# Substitutions in a nanobody against a GNAT family N-acetyltransferase

Target, a GNAT family N-acetyltransferase from Bacilli: MIDIKKTDELTPQELVTIFKERTKVFVVEQTCYYQEVDDDDYHCFHVRLLNDQTNELMAYSRIMQKDGYVTFGRVLVVERFRKQGLGKQLLSAVLAFIAANFPGQDVEIEAQAHLTKFYGSFGFKQTSEVYLLDNIPHCQMRLTAANI

Starting nanobody, numbered sequentially along the chain: EVQLVESGGGVVQPGGSLRLSCAASGFTSPALVMYWYRQAAGIERELIASIYYPGYTEYVKSVKGRFTISRDNSENTMYLQMNSLRAEDTGLYYCAKNVWTVSGTTYTARKDDIYWGQGTLVTVSS

The two are predicted to dock like this:
Amino acid sequence: MIDIKKTDELTPQELVTIFKERTKVFVVEQTCYYQEVDDDDYHCFHVRLLNDQTNELMAYSRIMQKDGYVTFGRVLVVERFRKQGLGKQLLSAVLAFIAANFPGQDVEIEAQAHLTKFYGSFGFKQTSEVYLLDNIPHCQMRLTAANI
Amino acid sequence: EVQLVESGGGVVQPGGSLRLSCAASGFTSPALVMYWYRQAAGIERELIASIYYPGYTEYVKSVKGRFTISRDNSENTMYLQMNSLRAEDTGLYYCAKNVWTVSGTTYTARKDDIYWGQGTLVTVSS
């Protein structure tokens, strides 16, 4: 099941699950110490792939409207569900939601450098050199509104 | 009323080509993923190709390199180009579509929110 809700439409238990899985991946697994839960979490859309039988969170991303563009981040697949094609299902849902709710706006992301081929297969173009963000290699990528 | 209508099936010789179409009507939201399935006599339906919004494709091994799925999001139509057809490709070909369910500002897509066409017959005979 794919579910997309604003922060205030989620239950406290759903929010705790999201933050638990995000911090497990982005802080614990990546050994990267930063403020993972941040102010964008007050005003974003949470995209969840949920197991149809167990209601477990399988994959997640958040979508944020910025000044003149849309972005998404916190892209994860829960470890036990990896290698099952959920990353592409998640990204398809993110882009379909953006197309329906933010027509005419470019999508700009800060992609981990090892994922540029994955995002490229959806039409994203790299727009910067590689740089470190929280000590992890990243680059800027853009999908123009015409290509959504 | 929501509908999926397949067309383009027919009789073709081995090595030939066919192009199937799936026209969708009555839907109020874009498809997250569209599918082609096939069913040979006495066998369960087999997923053969998937296309994820806006155009990412996947194929099963038996058709990869021979079949091409595509979509026209502006015309709400999906296609399957079938080349180098073989006798084992004979069967009833179904399109299927998964769509959003909207409740207020909440968007969901469930496994059971799949719409099926009636199928189009492809016969590959020597």

All structures and binding outcomes described here were computed, and none was measured.

1. The first candidate carried Glu58→Trp/Trp100→Ile. In CDR2, Glu58 had no steady target contact, while Trp100 in CDR3 lay against target Ile2, Ile4, Ala93 and Ala96. The substitutions sharply reduced predicted affinity. No reliable pose emerged, but isoleucine may have been too small to cover that hydrophobic patch.

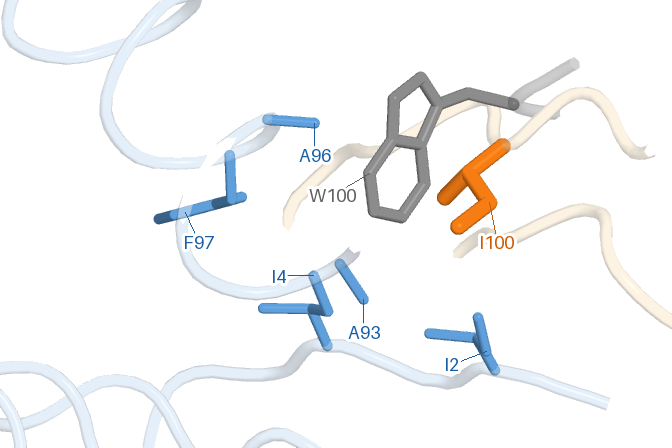
Trp100→Ile beside target Ile2, Ile4, Ala93 and Ala96, with the old side chain gray, the new one orange and target residues blue. Here and below, any dashes link polar atoms that lie close in one sampled model; some don't hold up in repeat predictions, and the text doesn't count them.

2. Tyr53→Gln/Glu58→Trp also altered the starting design, whose Tyr53 in CDR2 made a backbone hydrogen bond to target Ser92 and touched Leu95, Ala96, Ala99 and Ile148. Against this parent, the pair was predicted to lose heavily. The binder could not be placed confidently. Polar glutamine plausibly suited the nonpolar surface poorly, although Trp58 was common to both losses.

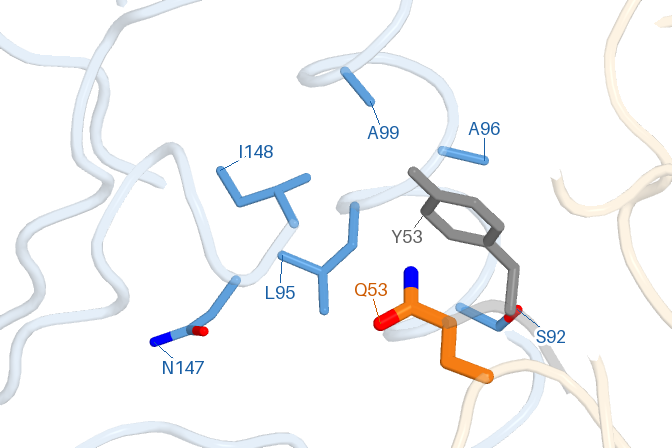
Tyr53→Gln laid onto the parent's pose, near target Ser92, Leu95, Ala96 and Ile148.

3. Tyr53→Phe/Thr105→Gly removed the tyrosine's hydroxyl and a CDR3 side chain that hydrogen-bonded to target Glu9. The pair was predicted to be neutral and was not kept. Phe53 retained the tyrosine's contacts, while Gly105 only grazed the target, suggesting that neither hydroxyl was essential.

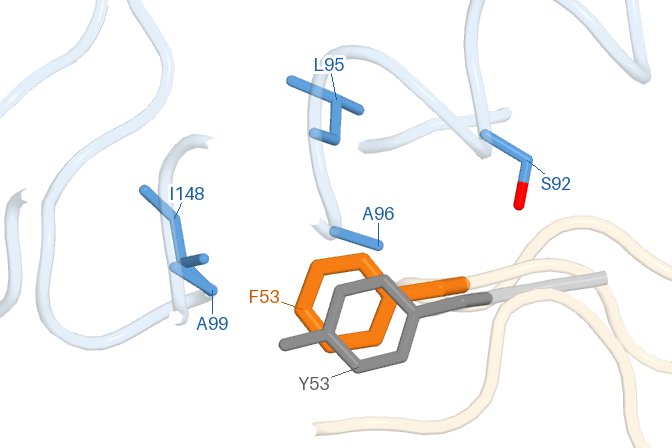
Tyr53→Phe among target Ser92, Leu95, Ala96, Ala99 and Ile148.

4. Leu32→Ile/Tyr53→Arg changed the same tyrosine and a CDR1 leucine that touched target Ile2 and Ala93 and made a backbone hydrogen bond to Ser92. Modelled binding worsened. Both positions kept their bonds to target Ser92, but Ile32 lost Ala93, and Arg53 lost Leu95, Ala99 and Ile148. Reduced hydrophobic coverage was the likely cost.

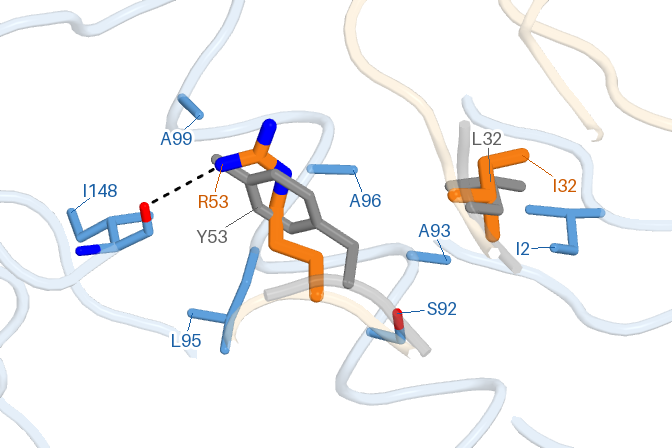
Leu32→Ile/Tyr53→Arg with target Ile2, Ser92, Ala93, Leu95 and Ala96.

5. In Tyr52→Trp/Arg110→Ser, the old CDR2 tyrosine rested on target Gln89 and Ser92, and the CDR3 arginine on target Met1. The variant showed improved predicted binding and became the parent. Both new residues kept those partners, while binder Leu32 and Tyr53 lost some contacts. The larger indole may have covered the helix better, but the contacts alone did not explain the gain.

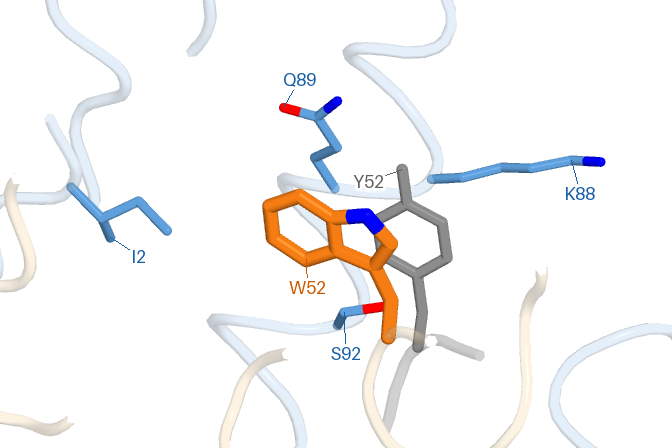
Tyr52→Trp beside target Ile2, Lys88, Gln89 and Ser92.

6. Tyr56→Ser/Tyr107→Asn replaced two rings. Tyr56 in CDR2 touched target Lys88, while Tyr107 in CDR3 paired with the backbone of target Ile4, touched Ile4 and Phe97, and hydrogen-bonded to Asn101. The substitutions greatly reduced predicted affinity. No dependable pose remained, probably because short polar side chains could not replace the aromatic surfaces.

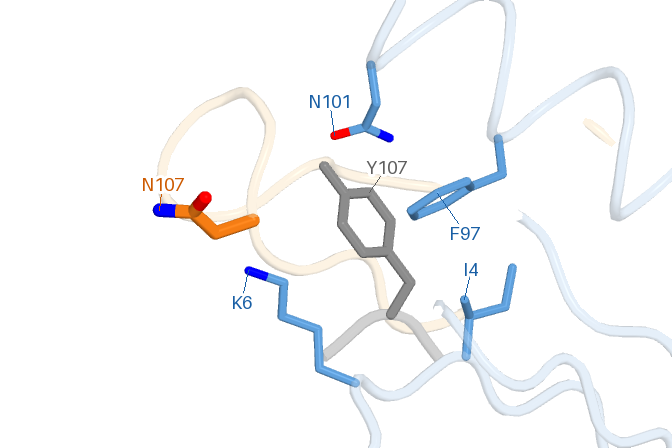
Tyr107→Asn laid onto the parent's pose, near target Ile4, Phe97 and Asn101.

7. Before Thr105→Gly/Ala109→Ile, Thr105 touched target Lys6 and bonded to Glu9, and Ala109 in CDR3 paired with the backbone of target Ile2. Against the parent, the candidate lost on predicted binding. Ile109 kept the pairing and added contact with target Ile2, but binder positions 105 and 106 lost their bonds to Glu9. Since Gly105 had been tolerated in candidate 3, branched bulk at 109 was a plausible cause.

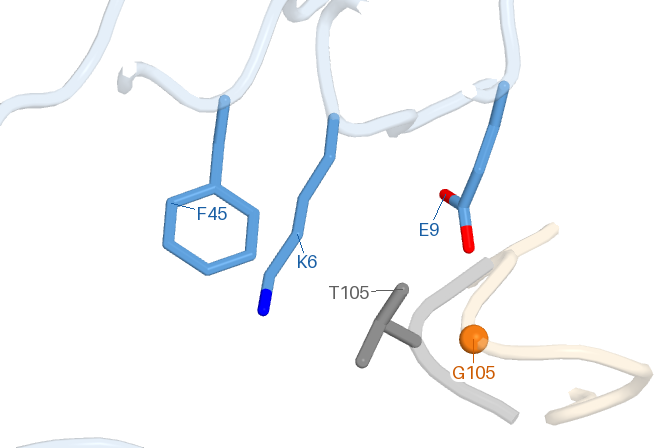
Thr105→Gly near target Lys6, Glu9 and Phe45.

8. Trp52→Tyr/Glu58→Leu changed the ring lying on target Gln89 and Ser92 and a glutamate that only brushed target Gly85 and Gln89. The pair was predicted to be strongly detrimental. No trustworthy pose was found. Every hydrophobic replacement of Glu58 had accompanied a large loss, hinting at a preference for polarity, though none was tested alone.

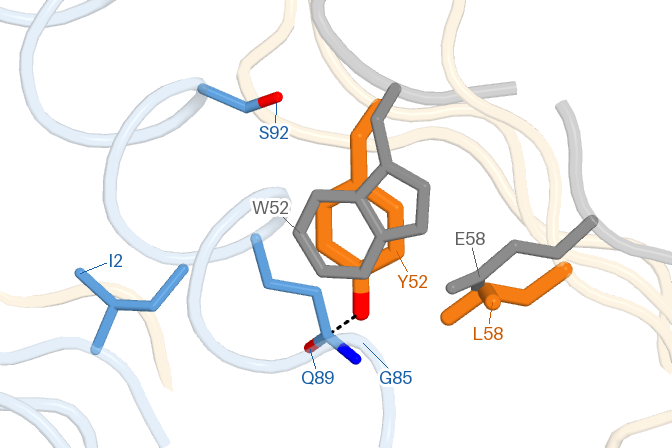
Trp52→Tyr/Glu58→Leu with target Gly85, Gln89 and Ser92.

9. Pro54→Gly/Tyr56→Phe altered CDR2 where Pro54 met target Phe122 and Tyr56 met target Lys88. Modelled binding improved greatly, and this candidate became the parent. Gly54 made only glancing contact, but Phe56 reached target Gln89 as well as Lys88. Binder Pro30 gained target Ala100 and binder Tyr53 regained Ile148, although the bonds to target Glu9 disappeared. Glycine may have let the loop settle with a less polar ring against the helix, but the two effects could not be separated.

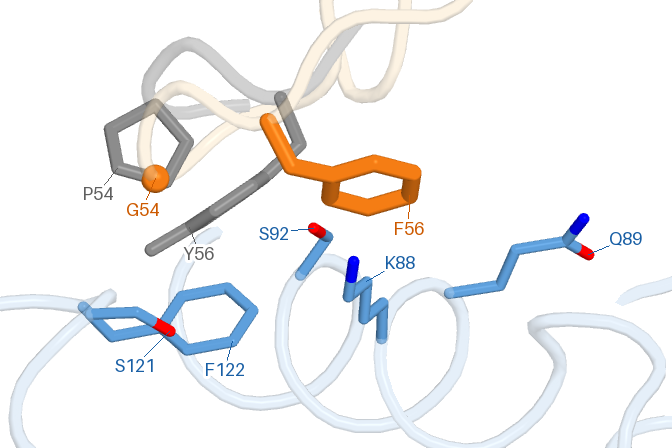
Pro54→Gly/Tyr56→Phe beside target Lys88, Gln89, Ser121 and Phe122.

10. Ahead of Thr105→Asn/Ser110→Arg, Thr105 touched target Lys6 and Phe45, and Ser110 scarcely reached target Met1. The variant showed essentially unchanged predicted binding and was not kept. Asn105 paired with the backbone of target Lys6, and Arg110 lay against Met1. Binder Tyr107 lost its packing with target Asn101, so gains and losses may have cancelled.

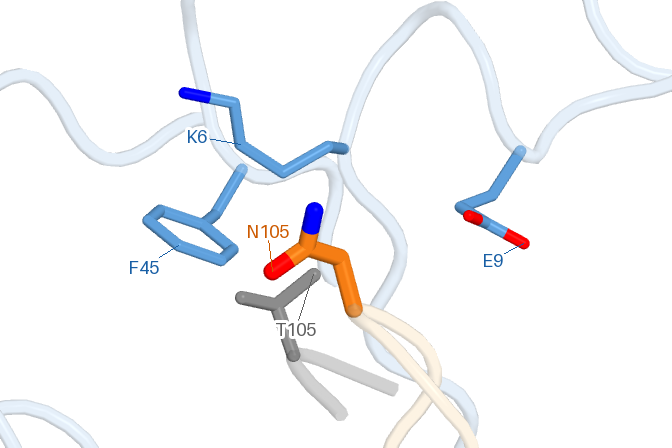
Thr105→Asn near target Lys6, Glu9 and Phe45.

11. Pro30→Tyr/Trp52→Thr changed the CDR1 contact with target Ala100 and the ring on target Gln89 and Ser92. The substitutions reduced predicted affinity severely. The pose was uncertain. Threonine probably covered too little of the helix, though the bulkier residue at 30 could also have interfered.

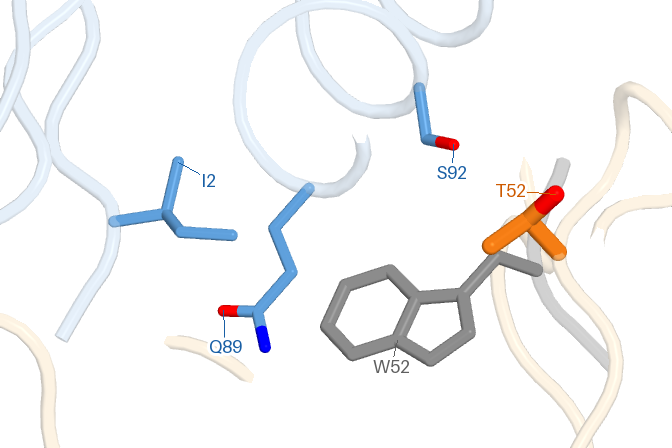
Trp52→Thr laid onto the parent's pose, near target Ile2, Gln89 and Ser92.

12. Trp52→Tyr/Ala109→Met altered that ring again, along with the alanine paired to target Ile2. Against the parent, the pair was expected to lose on binding. Both positions kept their contacts, although binder Tyr107 and Thr108 lost some packing. The result fitted a preference for tryptophan at 52, alanine at 109, or both.

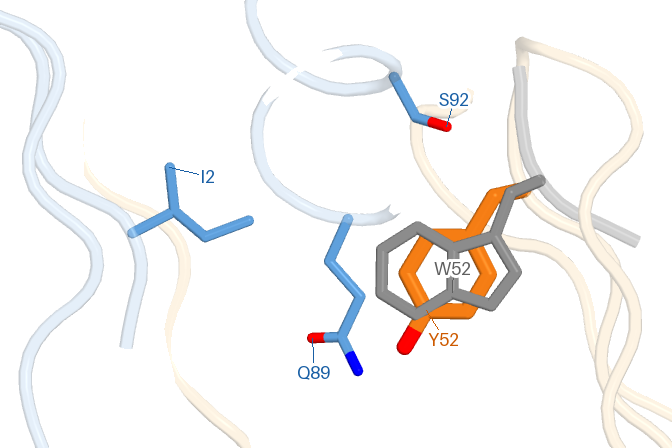
Trp52→Tyr beside target Ile2, Gln89 and Ser92.

13. Phe56→Leu/Ala109→Gly shrank the residue touching target Lys88 and Gln89 and the one paired with target Ile2. The changes were predicted to be highly detrimental. Leu56 lost target Gln89, while Gly109 kept its backbone bond. A flat ring may have fitted the long target side chains better, and glycine may have loosened the paired strand.

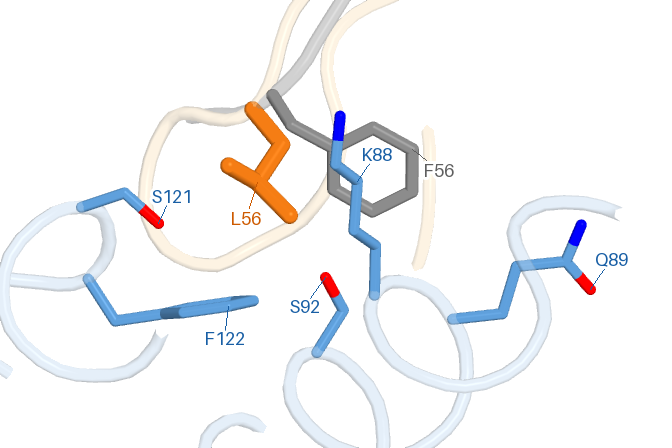
Phe56→Leu with target Lys88, Gln89 and Phe122.

14. Thr108→Arg/Lys111→Tyr replaced CDR3 residues that touched target Asp3 and Asp52, respectively. Modelled binding stayed about the same, and the parent was retained. Arg108 formed a salt bridge with target Asp3, while Tyr111 hardly reached Asp52. Surface salt bridges often add little, and the weakened contact at 111 may have offset any benefit.

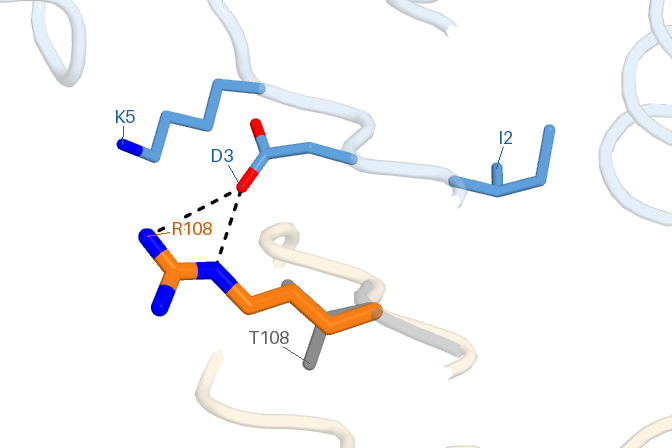
Thr108→Arg near target Ile2, Asp3 and Lys5.

15. Tyr53→Arg/Ala109→Gly changed the alanine paired with target Ile2 and a tyrosine that spanned target Ser92, Leu95, Ala96 and Ala99 and now hydrogen-bonded to the Ile148 backbone. The variant showed greatly reduced predicted binding. No pose was convincing. As in candidates 4 and 13, charge on a nonpolar patch and a more flexible strand were plausible liabilities.

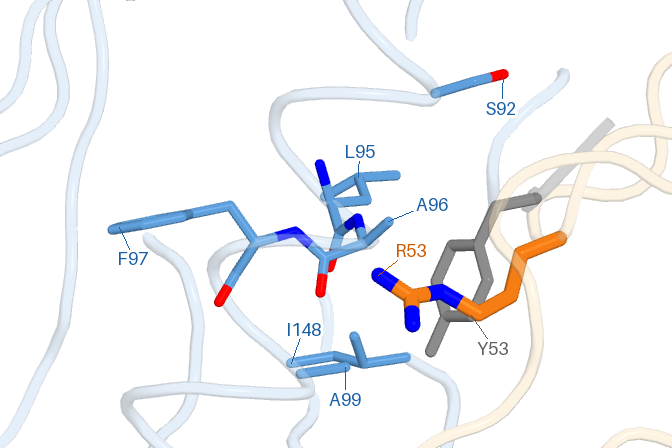
Tyr53→Arg laid onto the parent's pose, near target Ser92, Leu95, Ala96 and Ile148.

16. In Ser29→Tyr/Ser110→Arg, the CDR1 serine had no steady target contact, and Ser110 only skimmed target Met1. The substitutions enhanced predicted affinity and were carried forward. Tyr29 brushed target Ala100, Arg110 rested on Met1, and binder Thr108 gained contact with Met1 and a hydrogen bond to target Asp3. Similar CDR3 gains had accompanied a tie in candidate 10, so Tyr29 may have contributed despite its slight contact.

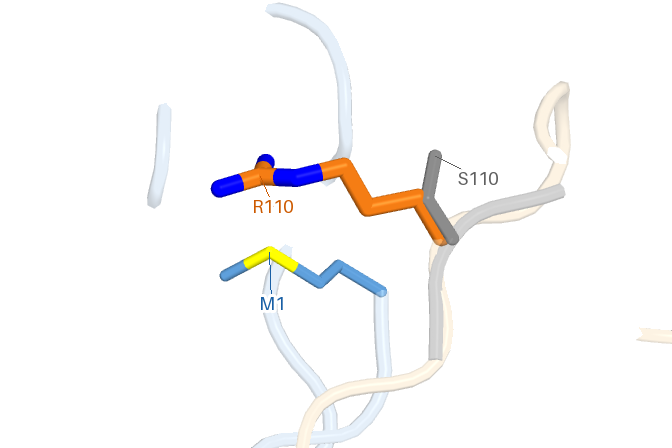
Ser110→Arg beside target Met1.

17. Thr105→Gly/Tyr107→Trp changed the threonine on target Lys6 and the tyrosine against target Ile4, Phe97 and Asn101. The candidate was predicted to tie with the parent, which was retained. Gly105 lost target Lys6. Trp107 kept the backbone pairing and ring contacts and reached target Ala100, but gave up the hydrogen bond to Asn101. Either ring apparently suited this site.

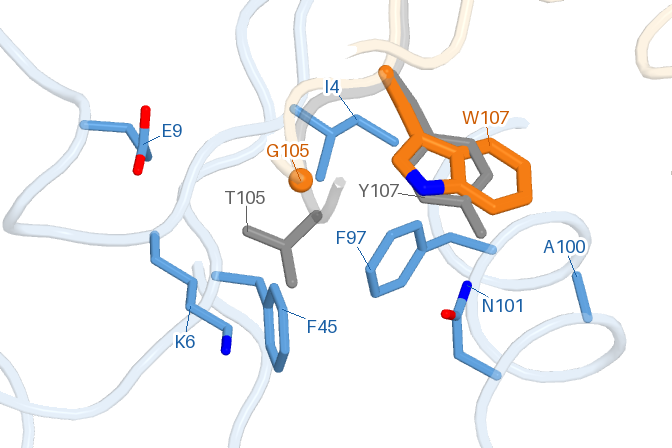
Thr105→Gly/Tyr107→Trp with target Ile4, Lys6, Phe97, Ala100 and Asn101.

Candidate 16 was the best design overall, with a confidently modelled interface and far better predicted binding than the start. It differed from the start by Ser29→Tyr/Tyr52→Trp/Pro54→Gly/Tyr56→Phe.

Final sequence: EVQLVESGGGVVQPGGSLRLSCAASGFTYPALVMYWYRQAAGIERELIASIWYGGFTEYVKSVKGRFTISRDNSENTMYLQMNSLRAEDTGLYYCAKNVWTVSGTTYTARKDDIYWGQGTLVTVSS

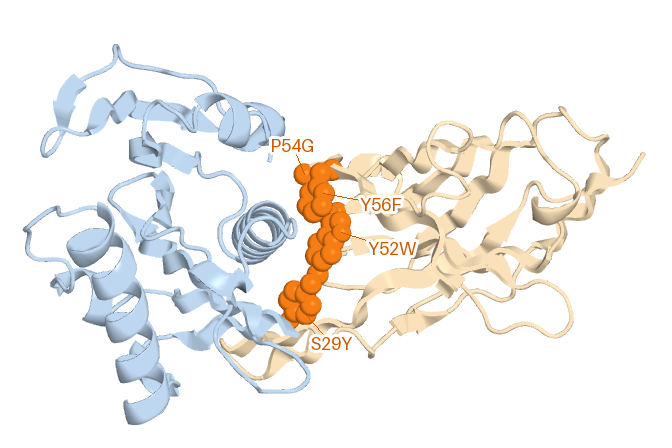
The final complex, with the target pale blue, the binder pale orange and side chains that differ from the start as orange spheres.

The predictions favored aromatic CDR2 residues along the target helix: Trp52 on target Gln89 and Ser92, tyrosine or phenylalanine at 53 on target Leu95, Ala96 and Ile148, and Phe56, together with Gly54, near target Lys88 and Phe122. In CDR3, they favored backbone pairing with target Ile2 and Ile4, with alanine at 109 and a large aromatic residue at 107. Binder Pro30 and Leu32 supplied further nonpolar contact, Tyr29 and Arg110 were favored as a pair, and positions 105, 108 and 111 appeared more tolerant.

They disfavored smaller side chains at binder positions 52, 56, 100 and 107, glutamine or arginine at 53, hydrophobic residues at 58, and either glycine or added bulk at 109. Because every candidate carried two substitutions, these preferences for individual positions remained inferences.